# Fitting a minibinder to a bacterial amidohydrolase

How does a small protein hold a surface that is part oil and part exposed backbone? This site, on a bacterial amidohydrolase family protein, offers strands whose backbone can take hydrogen-bonding partners, flanked by helices that mix hydrophobic and charged side chains. A binder has to cover the greasy parts without stranding polar groups away from water.

The target sequence, possibly one domain of the protein: MGSPESLPRLRPMILDAHTHLFPEEVRKKRKVFCSRDAAFRLLYSDEKARLAGLEDLLEAMDREGVDKSVICGFPWSDPGLCREGNDFLFACYQKAPSRVLPFACPPLLPARQAEKELERCLSLGARGIGELAFYTRTIQARDIDRLANLLKPLGGSGIPLLLHVNEPVGMNTRERP

The starting minibinder, 77 residues long: MEFEEAEVVYATSAEEVMEALGLSEYQKRVVRRVHRALVRSGIPVILNLTLRDEPGRYVIVRDGKDLRRRRVRVFVA

Predicted complex (target, then binder):
């Protein structure tokens, strides 16, 4: 007889569920952030594309019987927006530590700022990196090489990268962030 | 707001992923590079693959040996 209470609830935590959560300022000022970031505009300029906060997620988790969710930010081009999004995810984790697993999104450029933000997020307890994506263009080999260089500190740690691989231009705007 | 289900495929090589999922040539090139540059360097990668005419798929590409299918839920906001 194994641990009777834990067997039905022992699931891989990384992919139990997945979502993108946004700080209140982004949810309130959608048009402002669409003007600041082309990928965000591509995915979220349509008002039907909802922007979720922690409370929205927790309510859906309770309704659907989801125990833990991976929470991701958005892969902003601006390093400051990445930092703000990551701070929000860690704040969500502090509010609901048994329900969410924070995946942080460092910026990809410039390389030094990306490295500093990655290091900061790992030290704050990020459980993964992502969801990273190249929504406005095709992924080139050099993009992957830059990711590999940036993410070298993850080697051997068990911390995964969550990477979105789109179809060519325009394919992602309907199905998910 | 609700969750949608997506399929998870575990794979130990880029070739297994490409054979299992009907990827475009663009996606195949990305998967091969991810495997070479990241997975072989000891970084586990979860690929969220968007397919034109099918639900998206999550593929876990890591150093391992089991191909398994399971479901993951994606919160659709």
């Amino acid at each position: 007889m194994g641990s009777p209470e834990s067997l039905p609830r022992l699931r891989p935590m990384i992919l139990d569920a997945h979502t993108h959560l946004f700080p209140e300022e982004v949810r309130k000022k959608r048009k402002v952030f669409c003007s600041r970031d082309a990928a965000f505009r591509l995915l979220y300029s349509d008002e039907k594309a909802r922007l979720a906060g922690l409370e929205d997620l927790l309510e859906a988790m309770d309704r659907e019987g989801v125990d833990k969710s991976v929470i991701c930010g958005f892969p902003w081009s601006d390093p400051g927006l990445c930092r703000e999004g990551n701070d929000f995810l860690f704040a969500c984790y502090q509010k609901a530590p048994s329900r969410v697993l924070p995946f942080a999104c460092p910026p990809l450029l410039p390389a030094r700022q990306a490295e500093k933000e990655l290091e900061r997020c790992l030290s704050l307890g990020a459980r993964g990196i992502g969801e990273l994506a190249f929504y406005t263009r095709t992924i080139q080999a050099r993009d992957i090489d830059r990711l590999a260089n940036l993410l070298k500190p993850l080697g051997g740690s068990g911390i995964p990268l969550l990477l979105h691989v789109n179809e060519p231009v325009g394919m992602n705007t309907r199905e998910r962030p | 707001m609700e969750f949608e289900e997506a399929e998870v495929v575990y794979a130990t090589s880029a070739e297994e992923v490409m054979e299992a999922l009907g990827l475009s040539e663009y996606q195949k090139r990305v998967v091969r590079r991810v495997h070479r540059a990241l997975v072989r360097s000891g970084i586990p990668v979860i690929l969220n693959l968007t397919l034109r005419d099918e639900p998206g798929r999550y593929v876990i590409v890591r150093d391992g040996k089991d191909l398994r299918r399971r479901r993951v839920r994606v919160f659709v906001a």

All structures and binding effects here come from prediction, with nothing measured. Every edit is in the binder, and each mutant is compared with the parent, the best design up to that point.

1. Tyr26Leu/Arg73Gln is predicted to be deleterious. Tyr26, in the second helix, lies against target Thr138 and Ile139 and hydrogen-bonds to the Ile139 backbone; leucine lacks the hydroxyl and meets Pro168 instead. Arg73, in the fourth strand, pairs with the backbone of target Asp16 and His18 and bonds to that of Glu64, whereas glutamine finds no lasting partner. The binder shifts, and either edit could be responsible.

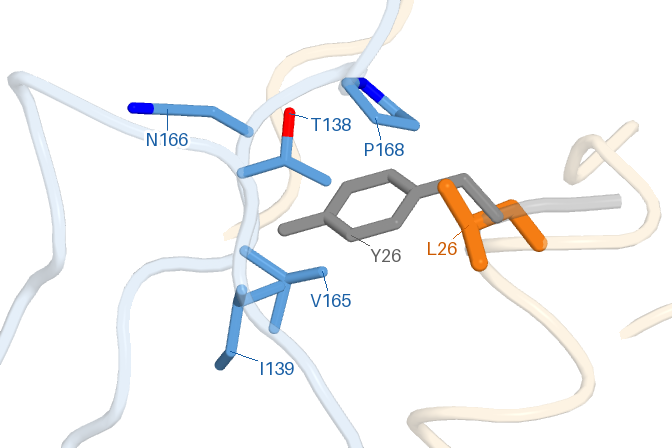
Tyr26Leu near target Thr138, Ile139 and Pro168, with the old side chain gray, the new one orange and target residues blue. Only one of the repeated predictions is pictured each time, with dashes for its possible hydrogen bonds; the text follows the consensus of the predictions, so the two can differ.

2. Arg33Gln/Ala37Met is predicted to be neutral. Both positions are in the second helix. Glutamine keeps the contacts with target Ala141 and Ile144 but cannot form Arg33's salt bridge to Asp145. Methionine fills out against Ile144 and Ala148, which alanine only grazes. The bridge may be dispensable, or the extra hydrophobic contact may pay for its loss.

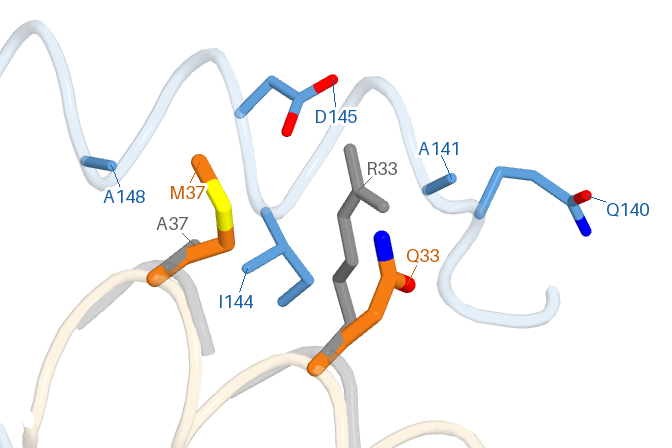
Arg33Gln/Ala37Met beside target Ala141, Ile144, Asp145 and Ala148.

3. Pro44Val/Tyr58Phe leaves predicted affinity about the same. Just before the second strand, valine retains proline's contact with target Pro160 and backbone bond to Leu161, losing Gly158. In the third strand, phenylalanine gives up the hydrogen bond to target His18 and the contact with Leu15, but still rests against His18 and Leu162. The ring may matter more than its hydroxyl.

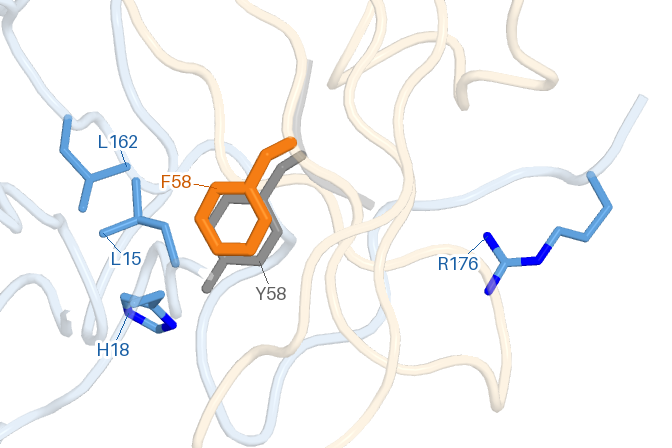
Tyr58Phe among target Leu15, His18 and Leu162.

4. Asn48Leu/Phe75Asn is predicted to be severely damaging. No reliable complex emerges, so only the parent's contacts can be read. Asn48, in the second strand, hydrogen-bonds to target Glu131 and pairs with the backbone of Leu163 and Val165. Phe75, in the fourth, nestles among target Thr19, Ala52, Asp56, Leu57 and Ala60. The edits put grease in a polar spot and an amide in a largely greasy one, and either mismatch could explain the loss.

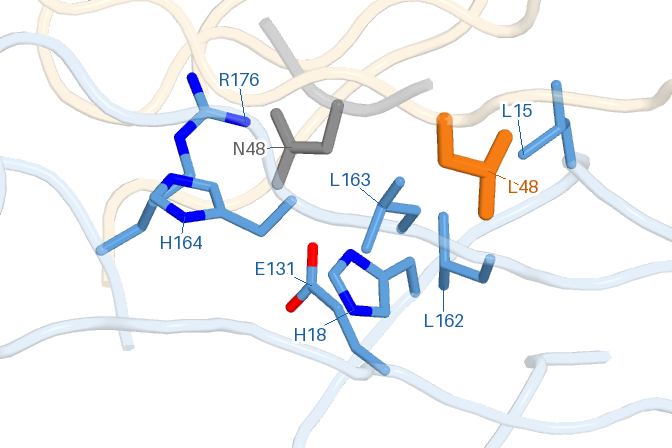
Asn48Leu, overlaid on the parent's pose, near target Glu131, Leu163 and His164.

5. Arg71Val/Ala77Leu is predicted to be tolerated. In the fourth strand, Arg71 only brushes target Leu15, and valine reaches Pro12 instead. At the binder's C-terminus, leucine trades alanine's contacts with target Arg50 and Ala52, including a backbone bond, for one with Thr19. Elsewhere, binder Tyr26, Gln27 and Thr50 make new contacts around target Val165 and Asn166 while a few others lapse, for no net gain.

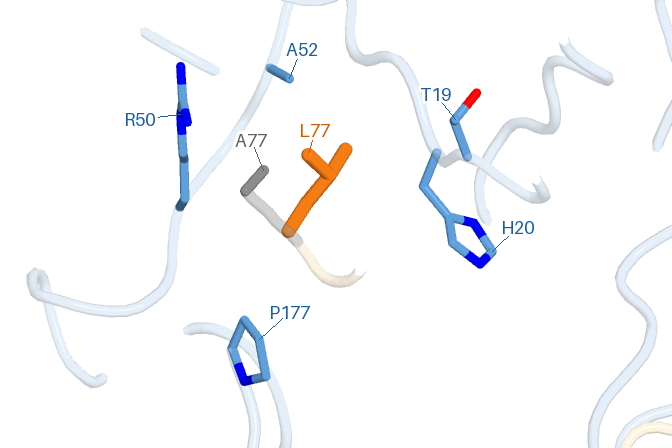
Ala77Leu with target Thr19, Arg50 and Ala52.

6. Ala37Asn/Arg70Ile has an essentially neutral predicted effect. Asparagine adds a hydrogen bond from the second helix to target Asp145, while position 70, in the fourth strand, has no steady partner either way. A bond in an exposed spot competes with water and may earn little, and binder Tyr58 and Val72 also lose their contact with target Leu15.

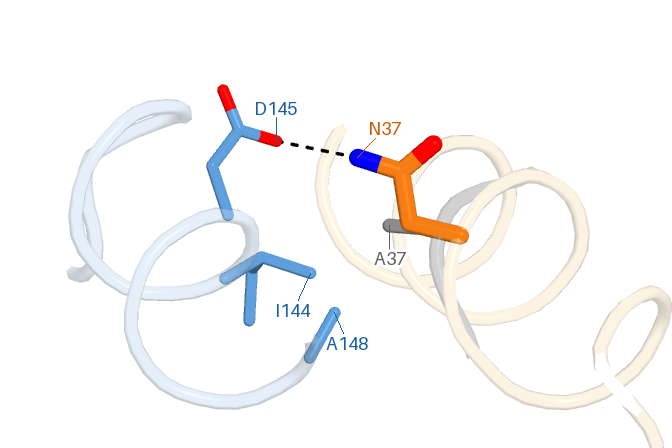
Ala37Asn facing target Ile144, Asp145 and Ala148.

7. Gln27Trp/Arg73Tyr is predicted to bind more weakly. Tryptophan extends the second helix's contact from target Val165 to Asn166 and Glu167, but Tyr73 keeps none of arginine's contacts, even those made through the backbone, and the binder moves. Two different replacements of Arg73 have now accompanied a shifted pose. That suggests it holds the fourth strand in place, although neither edit comes alone.

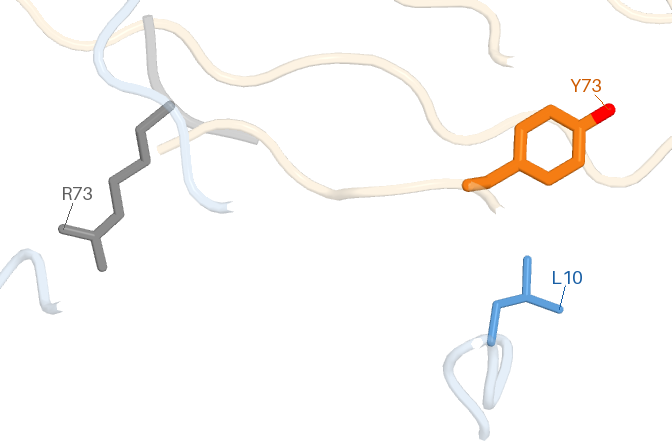
Arg73Tyr near target Leu10, with the parent binder overlaid on the mutant's pose.

8. With Ile43Leu/Val72Met, predicted affinity holds roughly steady. In the loop after the second helix, leucine preserves isoleucine's contacts with target Leu151 and Leu154 and adds Leu161. Methionine, in the fourth strand, stays against target Asp16 but leaves Leu15. Both edits conserve hydrophobic character, which may be why they change so little.

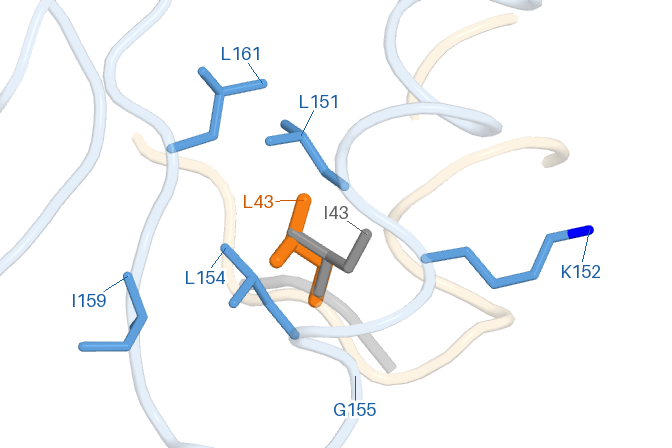
Ile43Leu among target Leu151, Leu154 and Leu161.

9. Ala37Pro/Val45Ala is predicted to be strongly deleterious, and no dependable pose is found. Position 37 has accepted methionine and asparagine, but proline lacks the backbone NH that a helix needs and could distort this one. Alanine also trims the second-strand side chain that meets target Leu161. Helix disruption is a plausible cause, though the two edits cannot be separated.

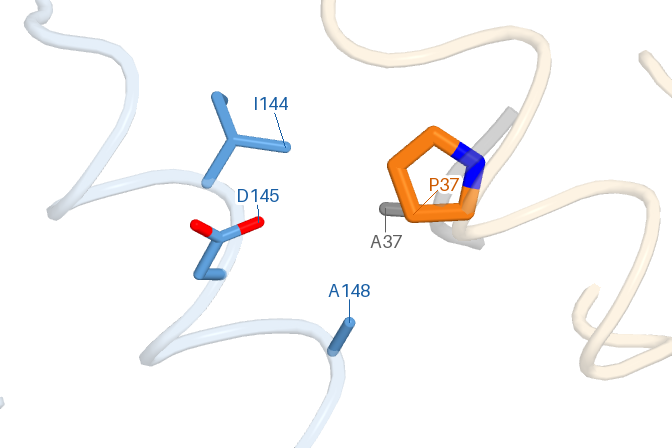
Ala37Pro with target Ile144, Asp145 and Ala148.

10. Arg52Pro/Arg62Lys is predicted to be beneficial, and becomes the parent. Both edits lie in loops. Position 52 swaps faint contacts with target Glu167 and Glu175 for equally faint ones with Asn172 and Thr173, and position 62 has no steady partner before or after. Binder Tyr26, Gln27 and Thr50 gain contacts around target Val165 and Asn166, but so they do in neutral mutant 5. Proline may stiffen its loop; the contacts themselves do not explain the gain.

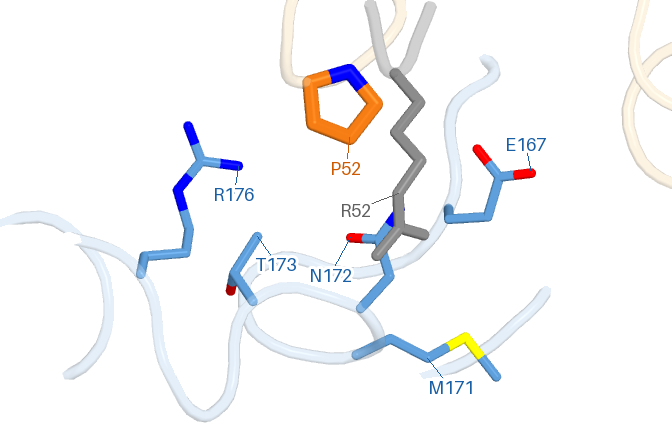
Arg52Pro near target Glu167, Asn172 and Thr173.

11. Gly22Pro/Ala77Ser is predicted to be neutral against this new parent. Position 22 sits in a loop that makes no sustained contact with the target as glycine or proline. At the C-terminus, alanine now just skims target Arg50 and Ala52, and serine drifts clear, so there is little to lose.

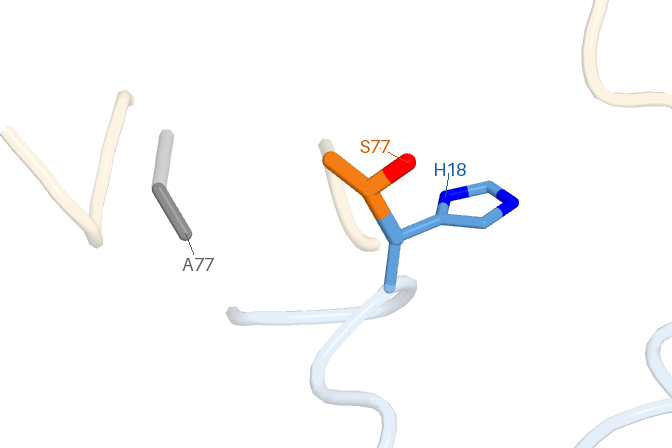
Ala77Ser and target His18, with the parent binder overlaid on the mutant's pose.

12. For Ile43Asn/Leu47Ile, predicted affinity is lower. Asparagine bonds to the backbone of target Leu154 and touches Ile159, but abandons Leu151. In the second strand, isoleucine meets target Val165 instead of Leu163, and binder Arg73 loses a salt bridge it makes to target Glu64 in this parent. Since leucine is tolerated at 43, a polar group may suit this leucine-rich patch poorly, though the branched Ile47 could share the blame.

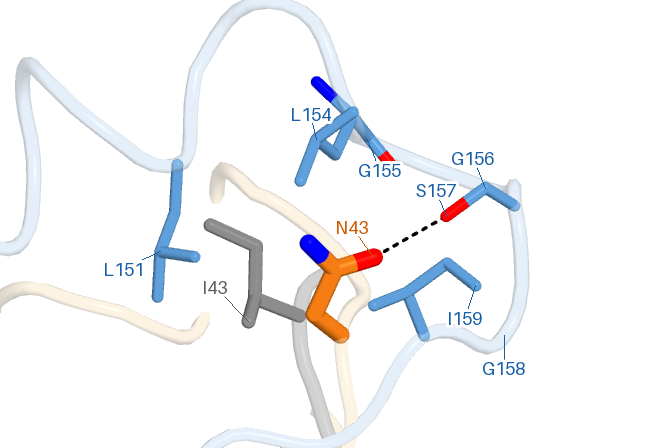
Ile43Asn beside target Leu151, Leu154 and Ile159.

13. Val45Phe/Phe75Thr is predicted to bind far more weakly. The larger ring at 45 makes only the same marginal contact with target Leu161 that valine makes in this parent. Thr75 bonds to target Asp16, but the backbone pairing with His18 and the packing against Thr19, Ala52, Leu57 and Ala60 vanish. The binder shifts and its Met1 loses contacts too. Together with mutant 4, this points to a need for a large hydrophobic group at 75.

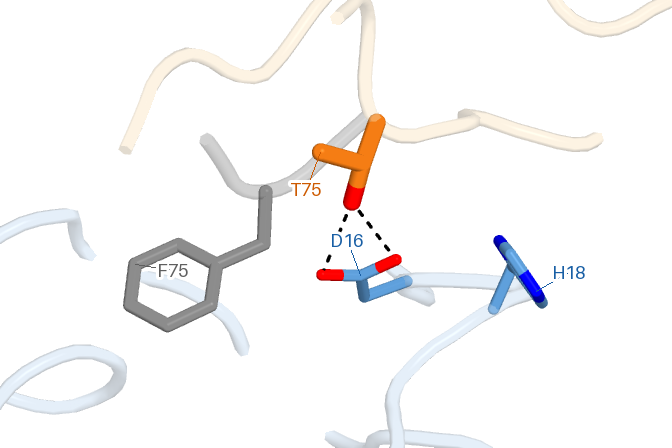
Phe75Thr near target Asp16 and His18, with the parent binder overlaid on the mutant's pose.

14. Asn48Ile/Val72Asn is predicted to be highly damaging, leaving no trustworthy model of the complex. Like leucine before it, isoleucine cannot supply Asn48's side-chain hydrogen bond to target Glu131, and might bury that carboxylate without a partner. Asn72 meanwhile replaces a hydrophobic neighbor of target Leu15. Position 48 is the common thread with mutant 4, but its role remains an inference.

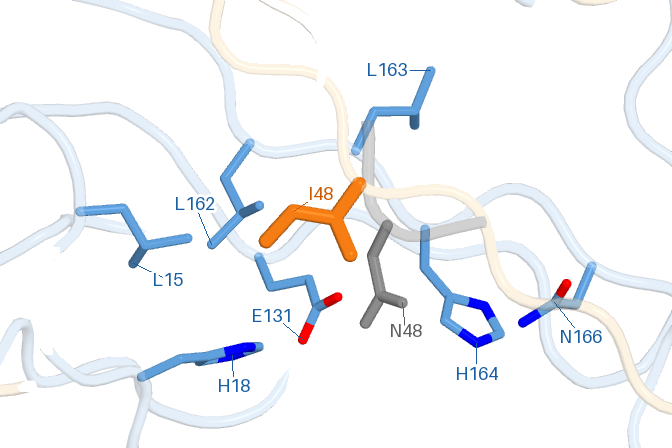
Asn48Ile, overlaid on the parent's pose, near target Glu131, Leu163 and His164.

15. Asp53Gly/Ala77Ser is predicted to be advantageous, and takes over as the parent. Loop position 53 has no steady target contact in either form, while Ser77 now leans on target Arg50. The binder's N-terminus also rearranges: Met1 leaves target Arg50, Ala52 and Asp56, and Glu2 forms salt bridges with Arg50 and Arg63 and touches Ala60. Because Ala77Ser also appears in neutral mutant 11, glycine's flexibility or the lost charge may be acting indirectly, alone or together with the serine.

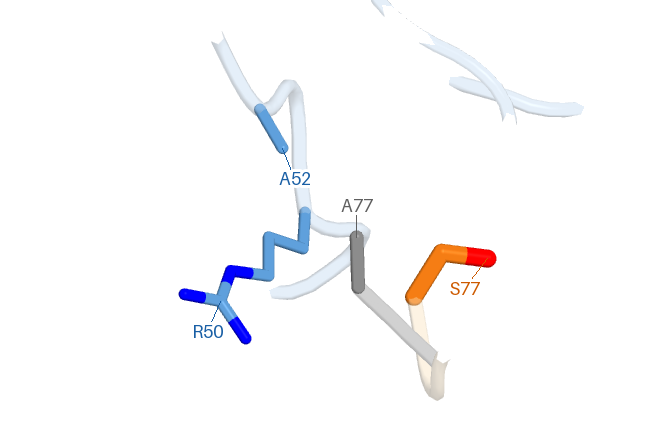
Ala77Ser beside target Arg50 and Ala52.

16. Met18Glu/Ser41Gly is predicted to be deleterious. Position 18, in the first helix, stays clear of the target, and position 41, in the second, only grazes target Gly155 before and after. Yet binder Glu2 loses both salt bridges and Met1 returns to its earlier place. Local contacts do not account for this; a new charge or a helix-weakening glycine might unsettle the binder's own fold.

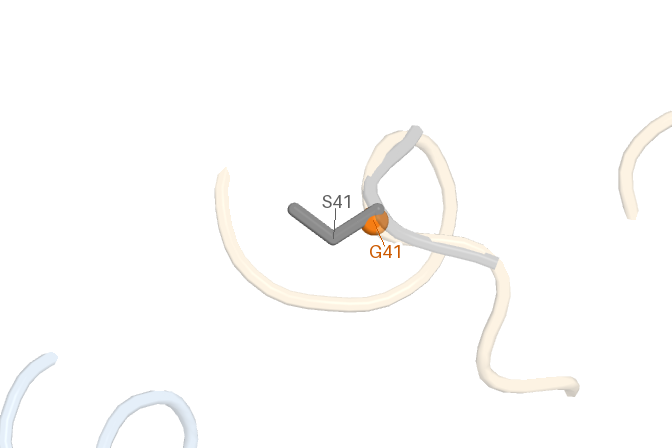
Ser41Gly, with no target residue close enough to be drawn.

The best design is mutant 15, which carries Arg52Pro/Asp53Gly/Arg62Lys/Ala77Ser. Its predicted binding is far stronger than the starting design's, and its interface is modelled with confidence.

Its sequence: MEFEEAEVVYATSAEEVMEALGLSEYQKRVVRRVHRALVRSGIPVILNLTLPGEPGRYVIVKDGKDLRRRRVRVFVS

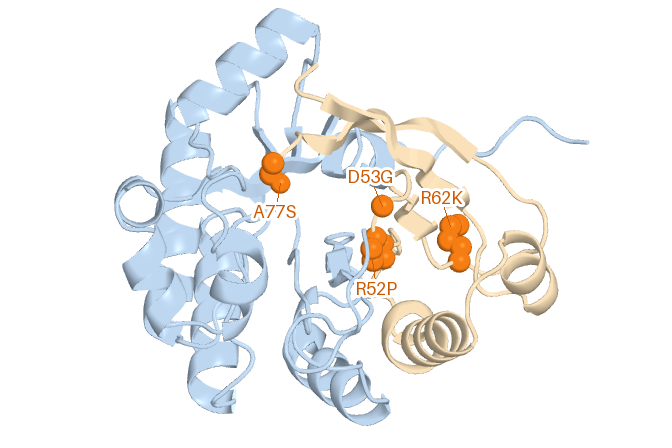
The final complex, with the target pale blue, the binder pale orange and side chains that differ from the start as orange spheres.

What does this target want? The predictions favor a binder that pairs with its backbone along two stretches: binder positions 44 to 48 against target Leu161 to Val165, and positions 73 and 75 against target Asp16 and His18. Side chains should then match their surroundings. That means asparagine at 48 for target Glu131, arginine at 73 for Glu64, a large hydrophobic ring at 75 near Leu57 and Ala60, and isoleucine or leucine at 43 for Leu151 and Leu154. Binder Phe3, Tyr26 and Ile46 add further packing, an aromatic ring suffices at 58, and an acidic residue at 2 can engage target Arg50 and Arg63.

Since the edits come in pairs, these preferences are inferences. The predictions argue against hydrophobic replacements at 48, small polar ones at 43 or 75, giving up Arg73, and proline or glycine within the second helix. They favor leaving the central contacts intact and varying the loops and chain ends, where all the retained edits lie.